# Substitutions in a nanobody against a Nonomuraea DUF6504 family protein

Target, the DUF6504 family protein or one domain of it: MLMLVRRYDEPAQAETEPGEAGSVRPLKFRAWGSTYLVTEVLHYWSEDRQWWKPGASADPRPIWFWRVRAVGTRQATVVLREDAGTWTVVGIED

Starting nanobody, numbered sequentially rather than by an antibody scheme: EVQLVESGGGVVQPGGSLRLSCVASRISASSLNIAWYRQTPGNQRDWLATILSNGSLYYADSVKGRFTVSRDNAKNTVYLQMNSLRPEDTALYYCRDLRDSYWGQGTLVTVSS

Predicted complex (target, then binder):
């Protein structure tokens, strides 16, 4: 089905547990002044930093993305970005 | 790899009660974040309730006050106690650790007079 995701840059704080391949799996997150419980992880993936290009970060750790179903003030499917402990909501699917 | 098996489904009358079991093997249930879901044909699975490894409990509005999750570490089992059952609770019920990528067979609950 159509996966139109509006792009966002909303800071988040997550409670996590260890995930696969060195990732950290989100259990709950706070965004927009509210707390959301992750009820299902639909998909997750990583993107490598392009450390070989001029001006790129030397950090070898990947950036992780998590497409999750979550409940808080409303139920939503969101995409979370995790970059070395920093969490951001980067997409919402309505 | 964690394996969770649902059981305890059956046929009950409206207003009745039923307790479902989610039995873990090869890992302690107390180390898992376990959630219950249900599904009717042609629909997405609905989230019902979650028990986190730290014991925190969360319920969907549709089942608050009627359904209760508990964990029995000695039996390595998470339970879903369902009270005041209604015909719309008829569904295939699943339990799942949030780390899993697959679904079990589920256990069928039928509420009919």
């Amino acid at each position: 089905m159509l996966m139109l995701v509006r792009r966002y840059d909303e800071p988040a704080q997550a409670e996590t547990e260890p995930g696969e391949a060195g990732s950290v799996r989100p259990l709950k997150f706070r965004a927009w002044g509210s707390t959301y419980l992750v009820t299902e992880v639909l998909h997750y993936w990583s993107e490598d930093r392009q450390w070989w290009k001029p001006g790129a970060s030397a950090d070898p750790r990947p950036i992780w993305f998590w497409r999750v179903r979550a409940v808080g003030t409303r139920q939503a499917t969101v995409v979370l970005r995790e970059d070395a402990g920093t969490w951001t909501v980067v997409g919402i699917e309505d | 790899e964690v394996q969770l098996v649902e059981s305890g489904g059956g046929v009950v009358q409206p207003g009745g009660s039923l307790r479902l079991s989610c039995v873990a093997s090869r890992i302690s249930a107390s180390s898992l974040n376990i959630a219950w879901y249900r599904q009717t044909p042609g629909n997405q699975r609905d989230w019902l309730a979650t028990i986190l490894s730290n014991g925190s409990l969360y319920y969907a509005d549709s089942v608050k006050g009627r359904f209760t999750v508990s964990r029995d570490n000695a039996k390595n089992t998470v339970y879903l106690q369902m009270n005041s059952l209604r015909p719309e609770d008829t569904a295939l019920y699943y339990c799942r650790d949030l780390r899993d990528s697959y679904w079990g067979q589920g256990t069928l609950v039928t509420v009919s007079s």

All structures and binding outcomes here are computer predictions, not measurements.

## 1. Y58P+R99H

In the starting binder, our first incumbent, CDR2 residue Y58 hydrogen-bonds to target K28 and lies against target K28 and L37, while CDR3 residue R99 rests on target R25. What happens with Y58P+R99H?

Predicted affinity falls sharply, and no reliable pose emerges. Proline lacks tyrosine's ring surface and hydroxyl and may distort the backbone, though histidine could share the blame.

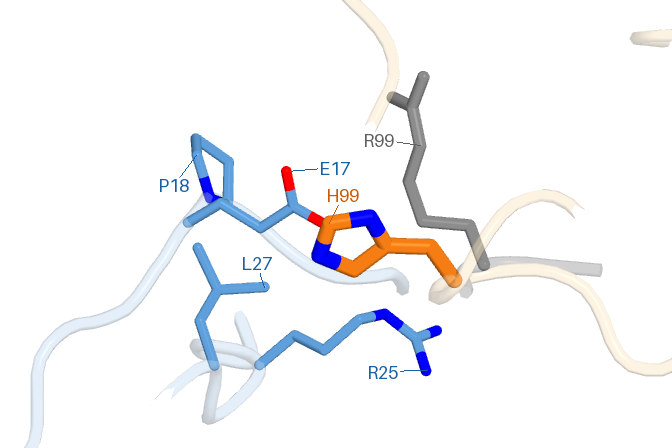
R99H, overlaid on the earlier pose near target E17, R25 and L27, with the old side chain gray, the new one orange and target residues blue. The close-ups each come from a single predicted structure, whose polar contacts are dashed; the description keeps to bonds found in a majority of the models.

## 2. N33R+R99N

Binder N33, in CDR1, hydrogen-bonds to target E17 and touches target L27, and binder R99 meets target R25. How does N33R+R99N fare?

The mutant is predicted to bind far more weakly, with no dependable placement. Arginine could in principle pair with the target's glutamate, but it may be too long for a site that asparagine already reaches.

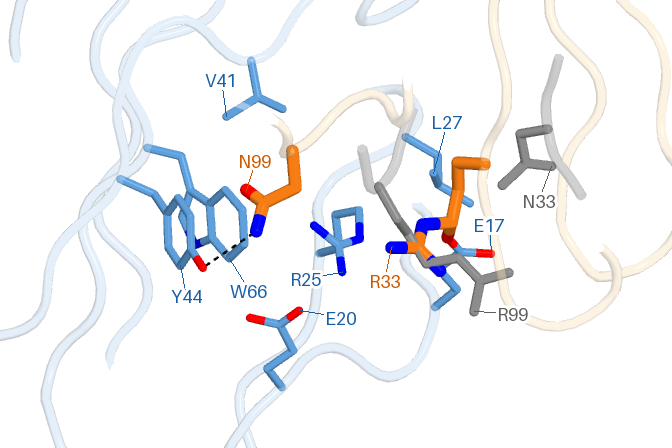
N33R+R99N near target E17, R25 and L27.

## 3. Y58L+R99S

Binder Y58 covers target K28 and L37, and binder R99 lies along target R25. What follows from Y58L+R99S?

The modelled interface deteriorates greatly, leaving the pose uncertain. Leucine is hydrophobic but has no flat ring or hydroxyl, and serine is very short, so both substitutions probably give up contact surface.

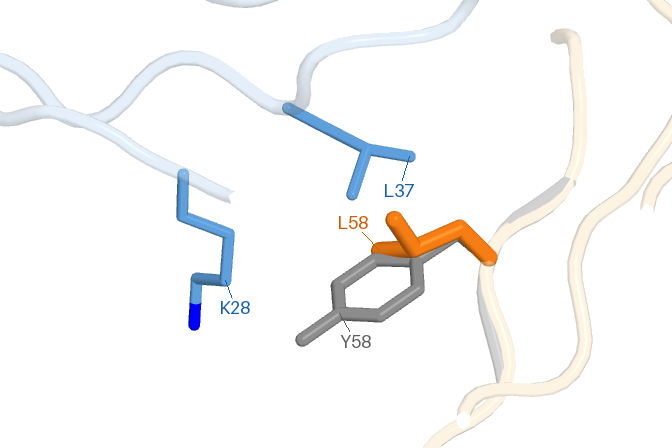
Y58L, overlaid on the earlier pose beside target K28 and L37.

## 4. A29V+R99K

Binder A29, in CDR1, has no stable contact with the target, whereas binder R99 touches target R25. What is the effect of A29V+R99K?

The predicted effect is strongly negative. Both substitutions are chemically mild, and lysine keeps the positive charge, so with no trustworthy pose to inspect the loss is unexplained.

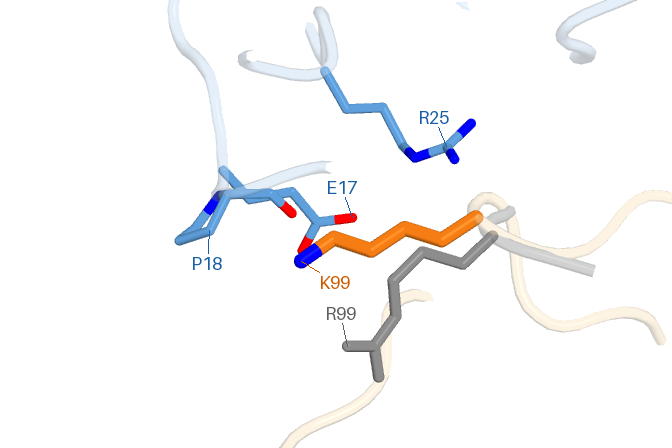
R99K, overlaid on the earlier pose near target E17, P18 and R25.

## 5. R96K+L98P

In the binder's CDR3, R96 forms a salt bridge with target E40, and L98 grazes target R25, L27, V38, T39 and V41. Where does R96K+L98P land?

It comes out far behind in the prediction, without a settled pose. Lysine retains the charge for the bridge. Proline is the likelier culprit, since it restricts the loop and removes a backbone NH next to a target strand.

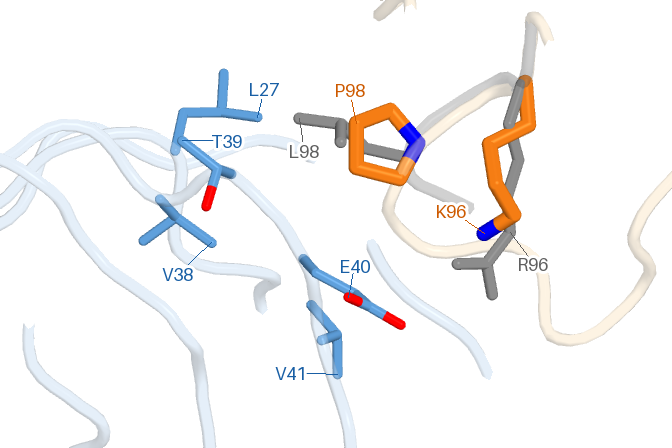
R96K+L98P, overlaid on the earlier pose near target V38, T39, E40 and V41.

## 6. T50N+R96E+L98E

Binder T50, in CDR2, brushes target L37, binder R96 pairs with target E40, and binder L98 skims the strand around target V38. What does T50N+R96E+L98E do?

Predicted affinity falls steeply, and the binder finds no convincing position. Reversing the charge at 96 would turn attraction to target E40 into repulsion, and a second glutamate probably suits the nearby valines poorly.

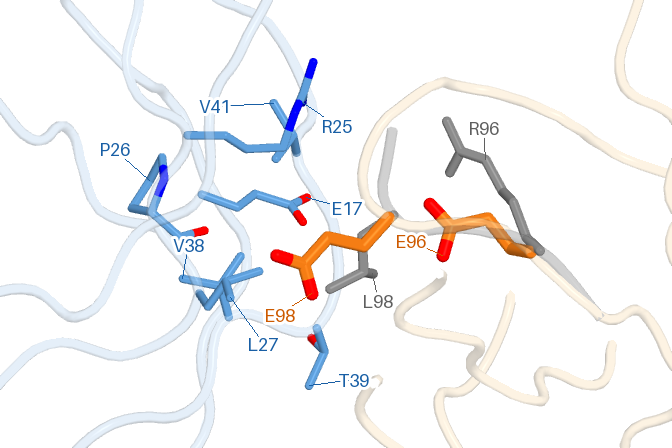
R96E+L98E, overlaid on the earlier pose near target R25, L27, V38 and V41.

## 7. N33L+L98W+R99Y

Binder N33 hydrogen-bonds to target E17, L98 lightly meets target V38 and its neighbours, and R99 leans on target R25. How does N33L+L98W+R99Y compare?

Much weaker binding is predicted, with no clear pose. Leucine's side chain cannot hydrogen-bond to target E17, and adjacent aromatic residues may crowd CDR3.

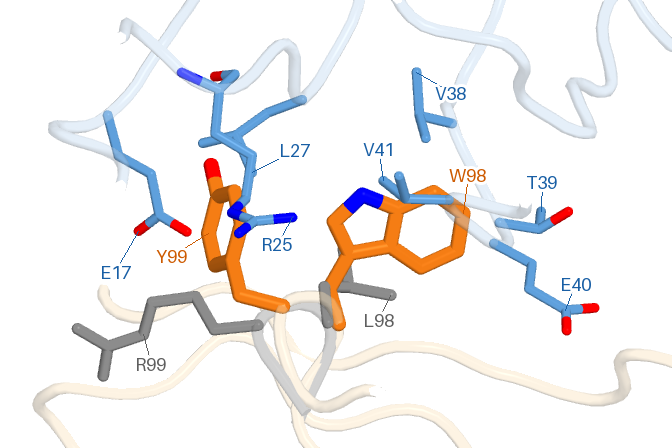
L98W+R99Y, overlaid on the earlier pose near target R25, L27, V38 and V41.

## 8. N33Q+T50R

Binder N33 reaches target E17 and L27, while binder T50 just meets target L37. What comes of N33Q+T50R?

The modelled interface deteriorates severely, and the pose is unresolved. Glutamine keeps the amide but pushes it farther out. Arginine may also fit badly, bringing bulk and charge toward the target's hydrophobic L37.

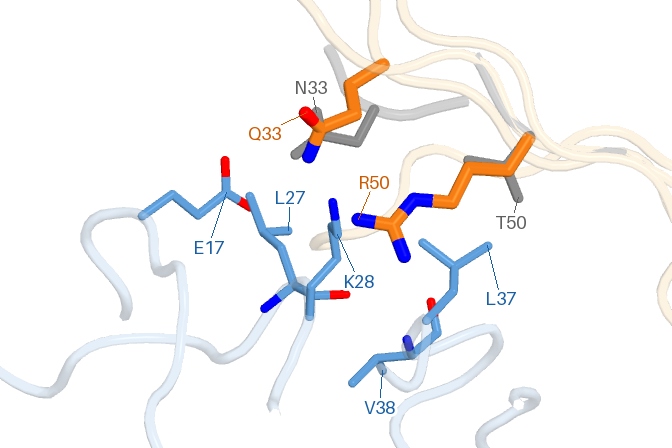
N33Q+T50R, overlaid on the earlier pose near target E17, L27, K28 and L37.

## 9. L52A+L98I

Binder L52, in CDR2, is in faint contact with target K28, as binder L98 is with target V38, T39 and their neighbours. What is the outcome of L52A+L98I?

This pair finishes far behind in the prediction and yields no reliable complex. The marginal contacts hardly explain such a loss, although alanine may remove useful hydrophobic bulk from CDR2.

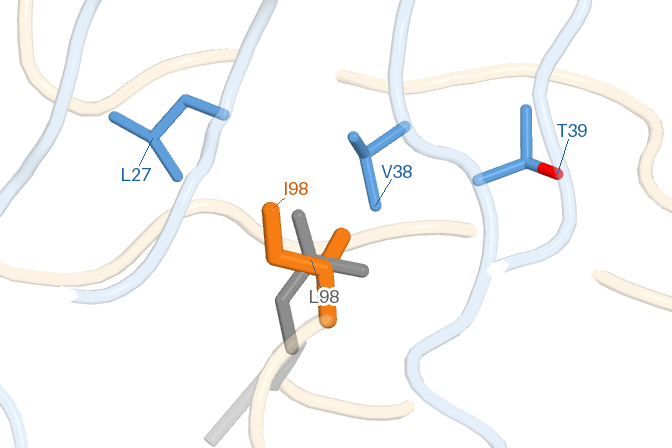
L98I, overlaid on the earlier pose beside target L27, V38 and T39.

## 10. N33K+L98W+R99K

Binder N33 bonds to target E17, L98 sits loosely by target V38, and R99 contacts target R25. How does N33K+L98W+R99K perform?

Predicted affinity falls, and the placement is doubtful. A positive charge aimed at target E17 is not enough here. Binder N33 may offer a fit that other residues lack, but it is never replaced alone.

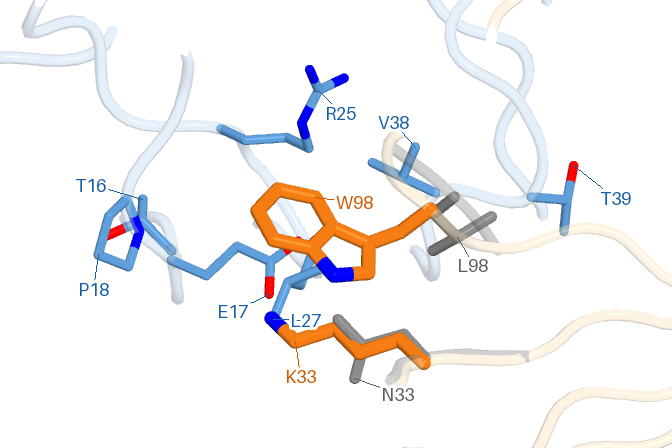
N33K+L98W, overlaid on the earlier pose near target E17, R25, L27 and V38.

## 11. N54S+Y58W

Binder N54, in CDR2, makes no lasting target contact, while binder Y58 lies on target K28 and L37 and hydrogen-bonds to that lysine. What happens with N54S+Y58W?

The modelled interface improves, and this mutant becomes the incumbent. W58 gives up the hydrogen bond but rests against target K28, T35 and L37. Binder T50 now presses on target L37, and binder L52 on both K28 and L37.

The broader ring plausibly consolidates a hydrophobic patch made of the target's leucine and the carbon chain of its lysine. S54 stays clear of the target, though an indirect contribution is possible.

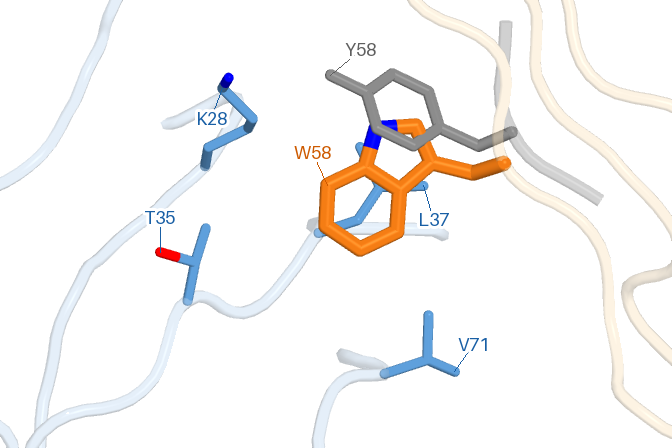
Y58W beside target K28, T35, L37 and V71.

## 12. S31K+L98I+R99K

In the new incumbent, CDR1 residue S31 has no regular target contact, L98 grazes target R25, V38 and T39, and R99 lies against target E17 and R25. What does S31K+L98I+R99K bring?

It is predicted to bind more tightly and takes over as incumbent. I98 nestles against target V38 and T39, and its backbone hydrogen-bonds to that of target V41. K99 touches only target R25, K31 makes no persistent contact, and binder W58 loses target T35.

Isoleucine's branching favors an extended backbone, which may suit pairing with a target strand. Yet L98I and R99K both appear in earlier losing mutants, so their value probably depends on the surrounding sequence.

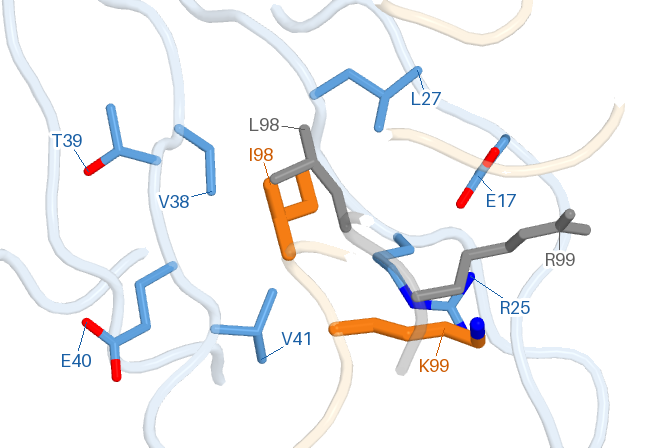
L98I+R99K near target R25, V38, T39 and V41.

## 13. S53D+R96Y

Binder S53, in CDR2, forms no consistent target contact, and binder R96 lies against target E40 in a salt bridge. How does S53D+R96Y fare?

The predicted effect is heavily negative. The binder adopts a different pose, with Y96 on target L37 and D53 still unengaged. Tyrosine cannot supply the positive charge, which suggests that the bridge helps fix the binder's orientation.

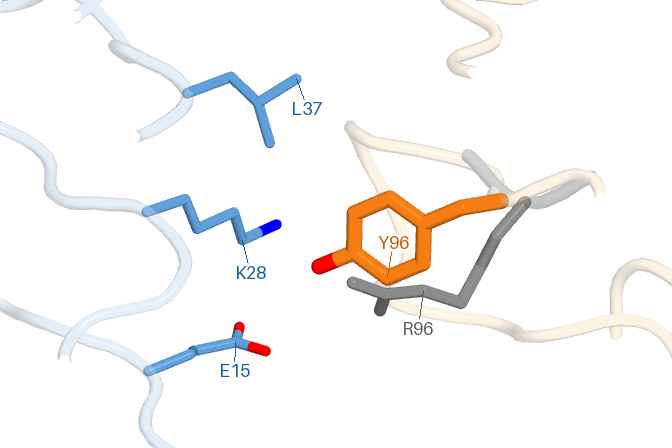
R96Y near target E15, K28 and L37, with the old binder overlaid on the new pose.

## 14. W58Y+I98R+K99R

Binder W58 covers target K28 and L37, I98 contacts target V38, T39 and the V41 backbone, and K99 touches target R25. What follows from W58Y+I98R+K99R?

Predicted affinity falls a long way, and no credible pose remains. Besides shrinking the ring at 58, the mutant places consecutive arginines near target R25, where like charges may repel.

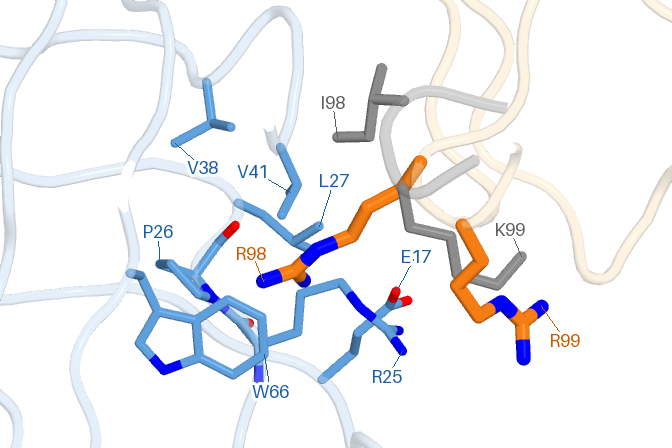
I98R+K99R, overlaid on the earlier pose near target E17, R25, V38 and V41.

## 15. W58Y+K99R

Binder W58 rests on target K28 and L37, and binder K99 on target R25. What if W58Y+K99R restores the starting residues at just these positions?

The mutant comes out far behind in the prediction. Y58 regains the hydrogen bond to target K28 but now packs only against L37. R99 forms a salt bridge with target E17 while sitting against the like-charged R25. Binder T50 loses target L37, and binder I98 loses target V38.

The added polar bonds apparently fail to offset looser packing and possible repulsion. At least one of W58 and K99 matters in this background.

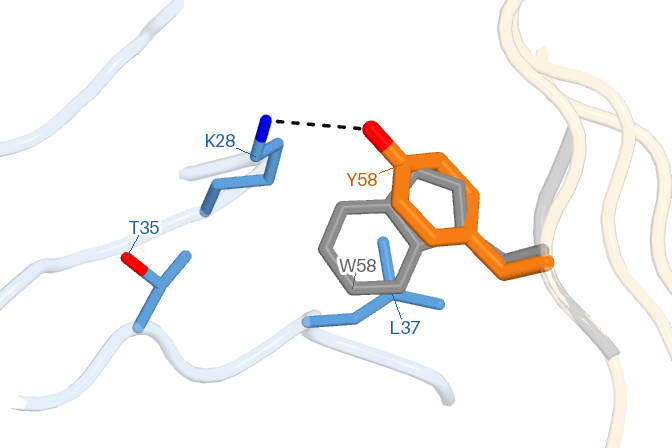
W58Y beside target K28, T35 and L37.

## 16. A29V+R96K

Binder A29 has no sustained contact with the target, while binder R96 touches target E40 and forms a salt bridge with it. Where does A29V+R96K land?

Predicted affinity rises, making this the incumbent. K96 keeps both the packing and the bridge to target E40, and V29 remains out of contact, so the contacts do not explain the gain. Each substitution appears in an earlier losing mutant, a reminder that a poor combination does not condemn all its parts.

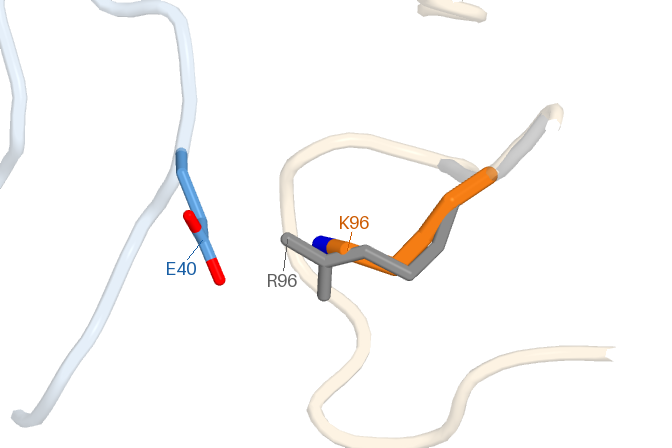
R96K beside target E40.

## 17. W58Y+I98W+K99I

Binder W58 sits on target K28 and L37, I98 runs along target V38, T39 and V41, and K99 meets target R25. What does W58Y+I98W+K99I do?

The modelled interface deteriorates markedly. Y58 touches target K28 and L37 and hydrogen-bonds to the lysine. W98 keeps the backbone bond and contacts target L27, V38, E40 and V41, while I99 reaches target R25, V41, Y44 and W66.

Meanwhile, binder T50 and L52 lose target L37, and binder K96 no longer packs against target E40. The wider CDR3 contact seems not to compensate for this loosening, which could stem from the smaller ring at 58, the bulkier loop or both.

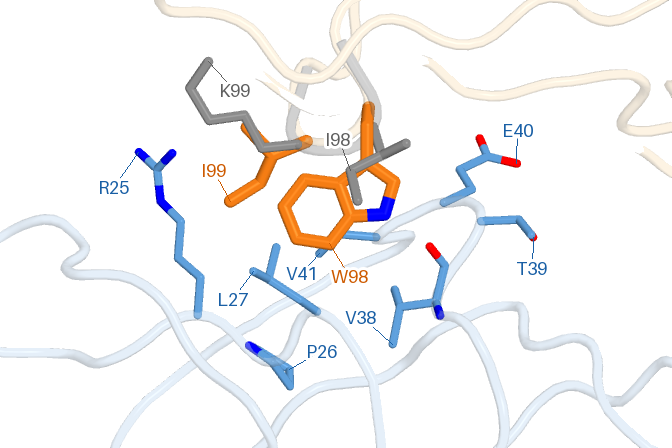
I98W+K99I near target R25, L27, V38, E40 and V41.

## 18. W58Y+K96R+I98A

Binder W58 lies over target K28 and L37, K96 pairs with target E40, and I98 contacts target V38, T39 and V41. How does W58Y+K96R+I98A compare?

It is predicted to bind much more weakly, with no secure pose. Arginine can bridge to target E40, as earlier designs show, so reduced packing at 58 and 98 is the likelier cause.

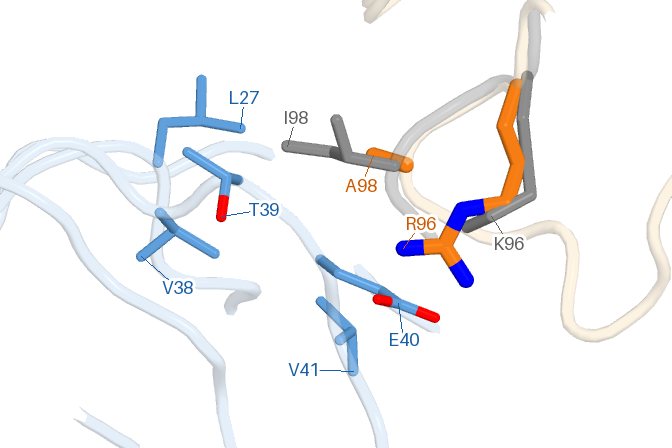
K96R+I98A, overlaid on the earlier pose near target V38, T39, E40 and V41.

## The best design and what the target wants

Mutant 16 is best overall, with a confidently modelled interface and far tighter predicted binding than the start. It carries A29V+S31K+N54S+Y58W+R96K+L98I+R99K.

Its sequence: EVQLVESGGGVVQPGGSLRLSCVASRISVSKLNIAWYRQTPGNQRDWLATILSSGSLWYADSVKGRFTVSRDNAKNTVYLQMNSLRPEDTALYYCKDIKDSYWGQGTLVTVSS

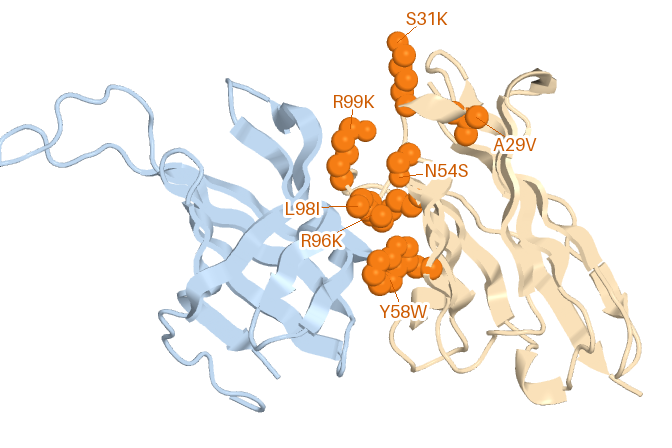
The final complex, with the target pale blue, the binder pale orange and side chains that differ from the start as orange spheres.

The predictions favor snug packing on the target's strands, especially around target L37. A broad aromatic ring, W58, covers that leucine and target K28, supported by binder T50 and L52. Framework W47 adds contact with target L37, T39 and V71, and framework Y37 hydrogen-bonds to the target's T39 backbone. Neither framework residue is varied here.

In CDR3, the predictions favor a positive side chain at 96 facing target E40, and a branched hydrophobic residue at 98 that lies on target V38 and T39 and allows backbone pairing with V41. Lysine is accommodated at 99 beside target R25. In CDR1, the short amide of N33 keeps its hydrogen bond to target E17.

The predictions argue against losing the positive charge at 96, replacing N33, trimming W58 or L52, and putting proline, charge, alanine or tryptophan at 98. Because every mutant combines substitutions, these preferences are inferences, and they may shift with the rest of the sequence.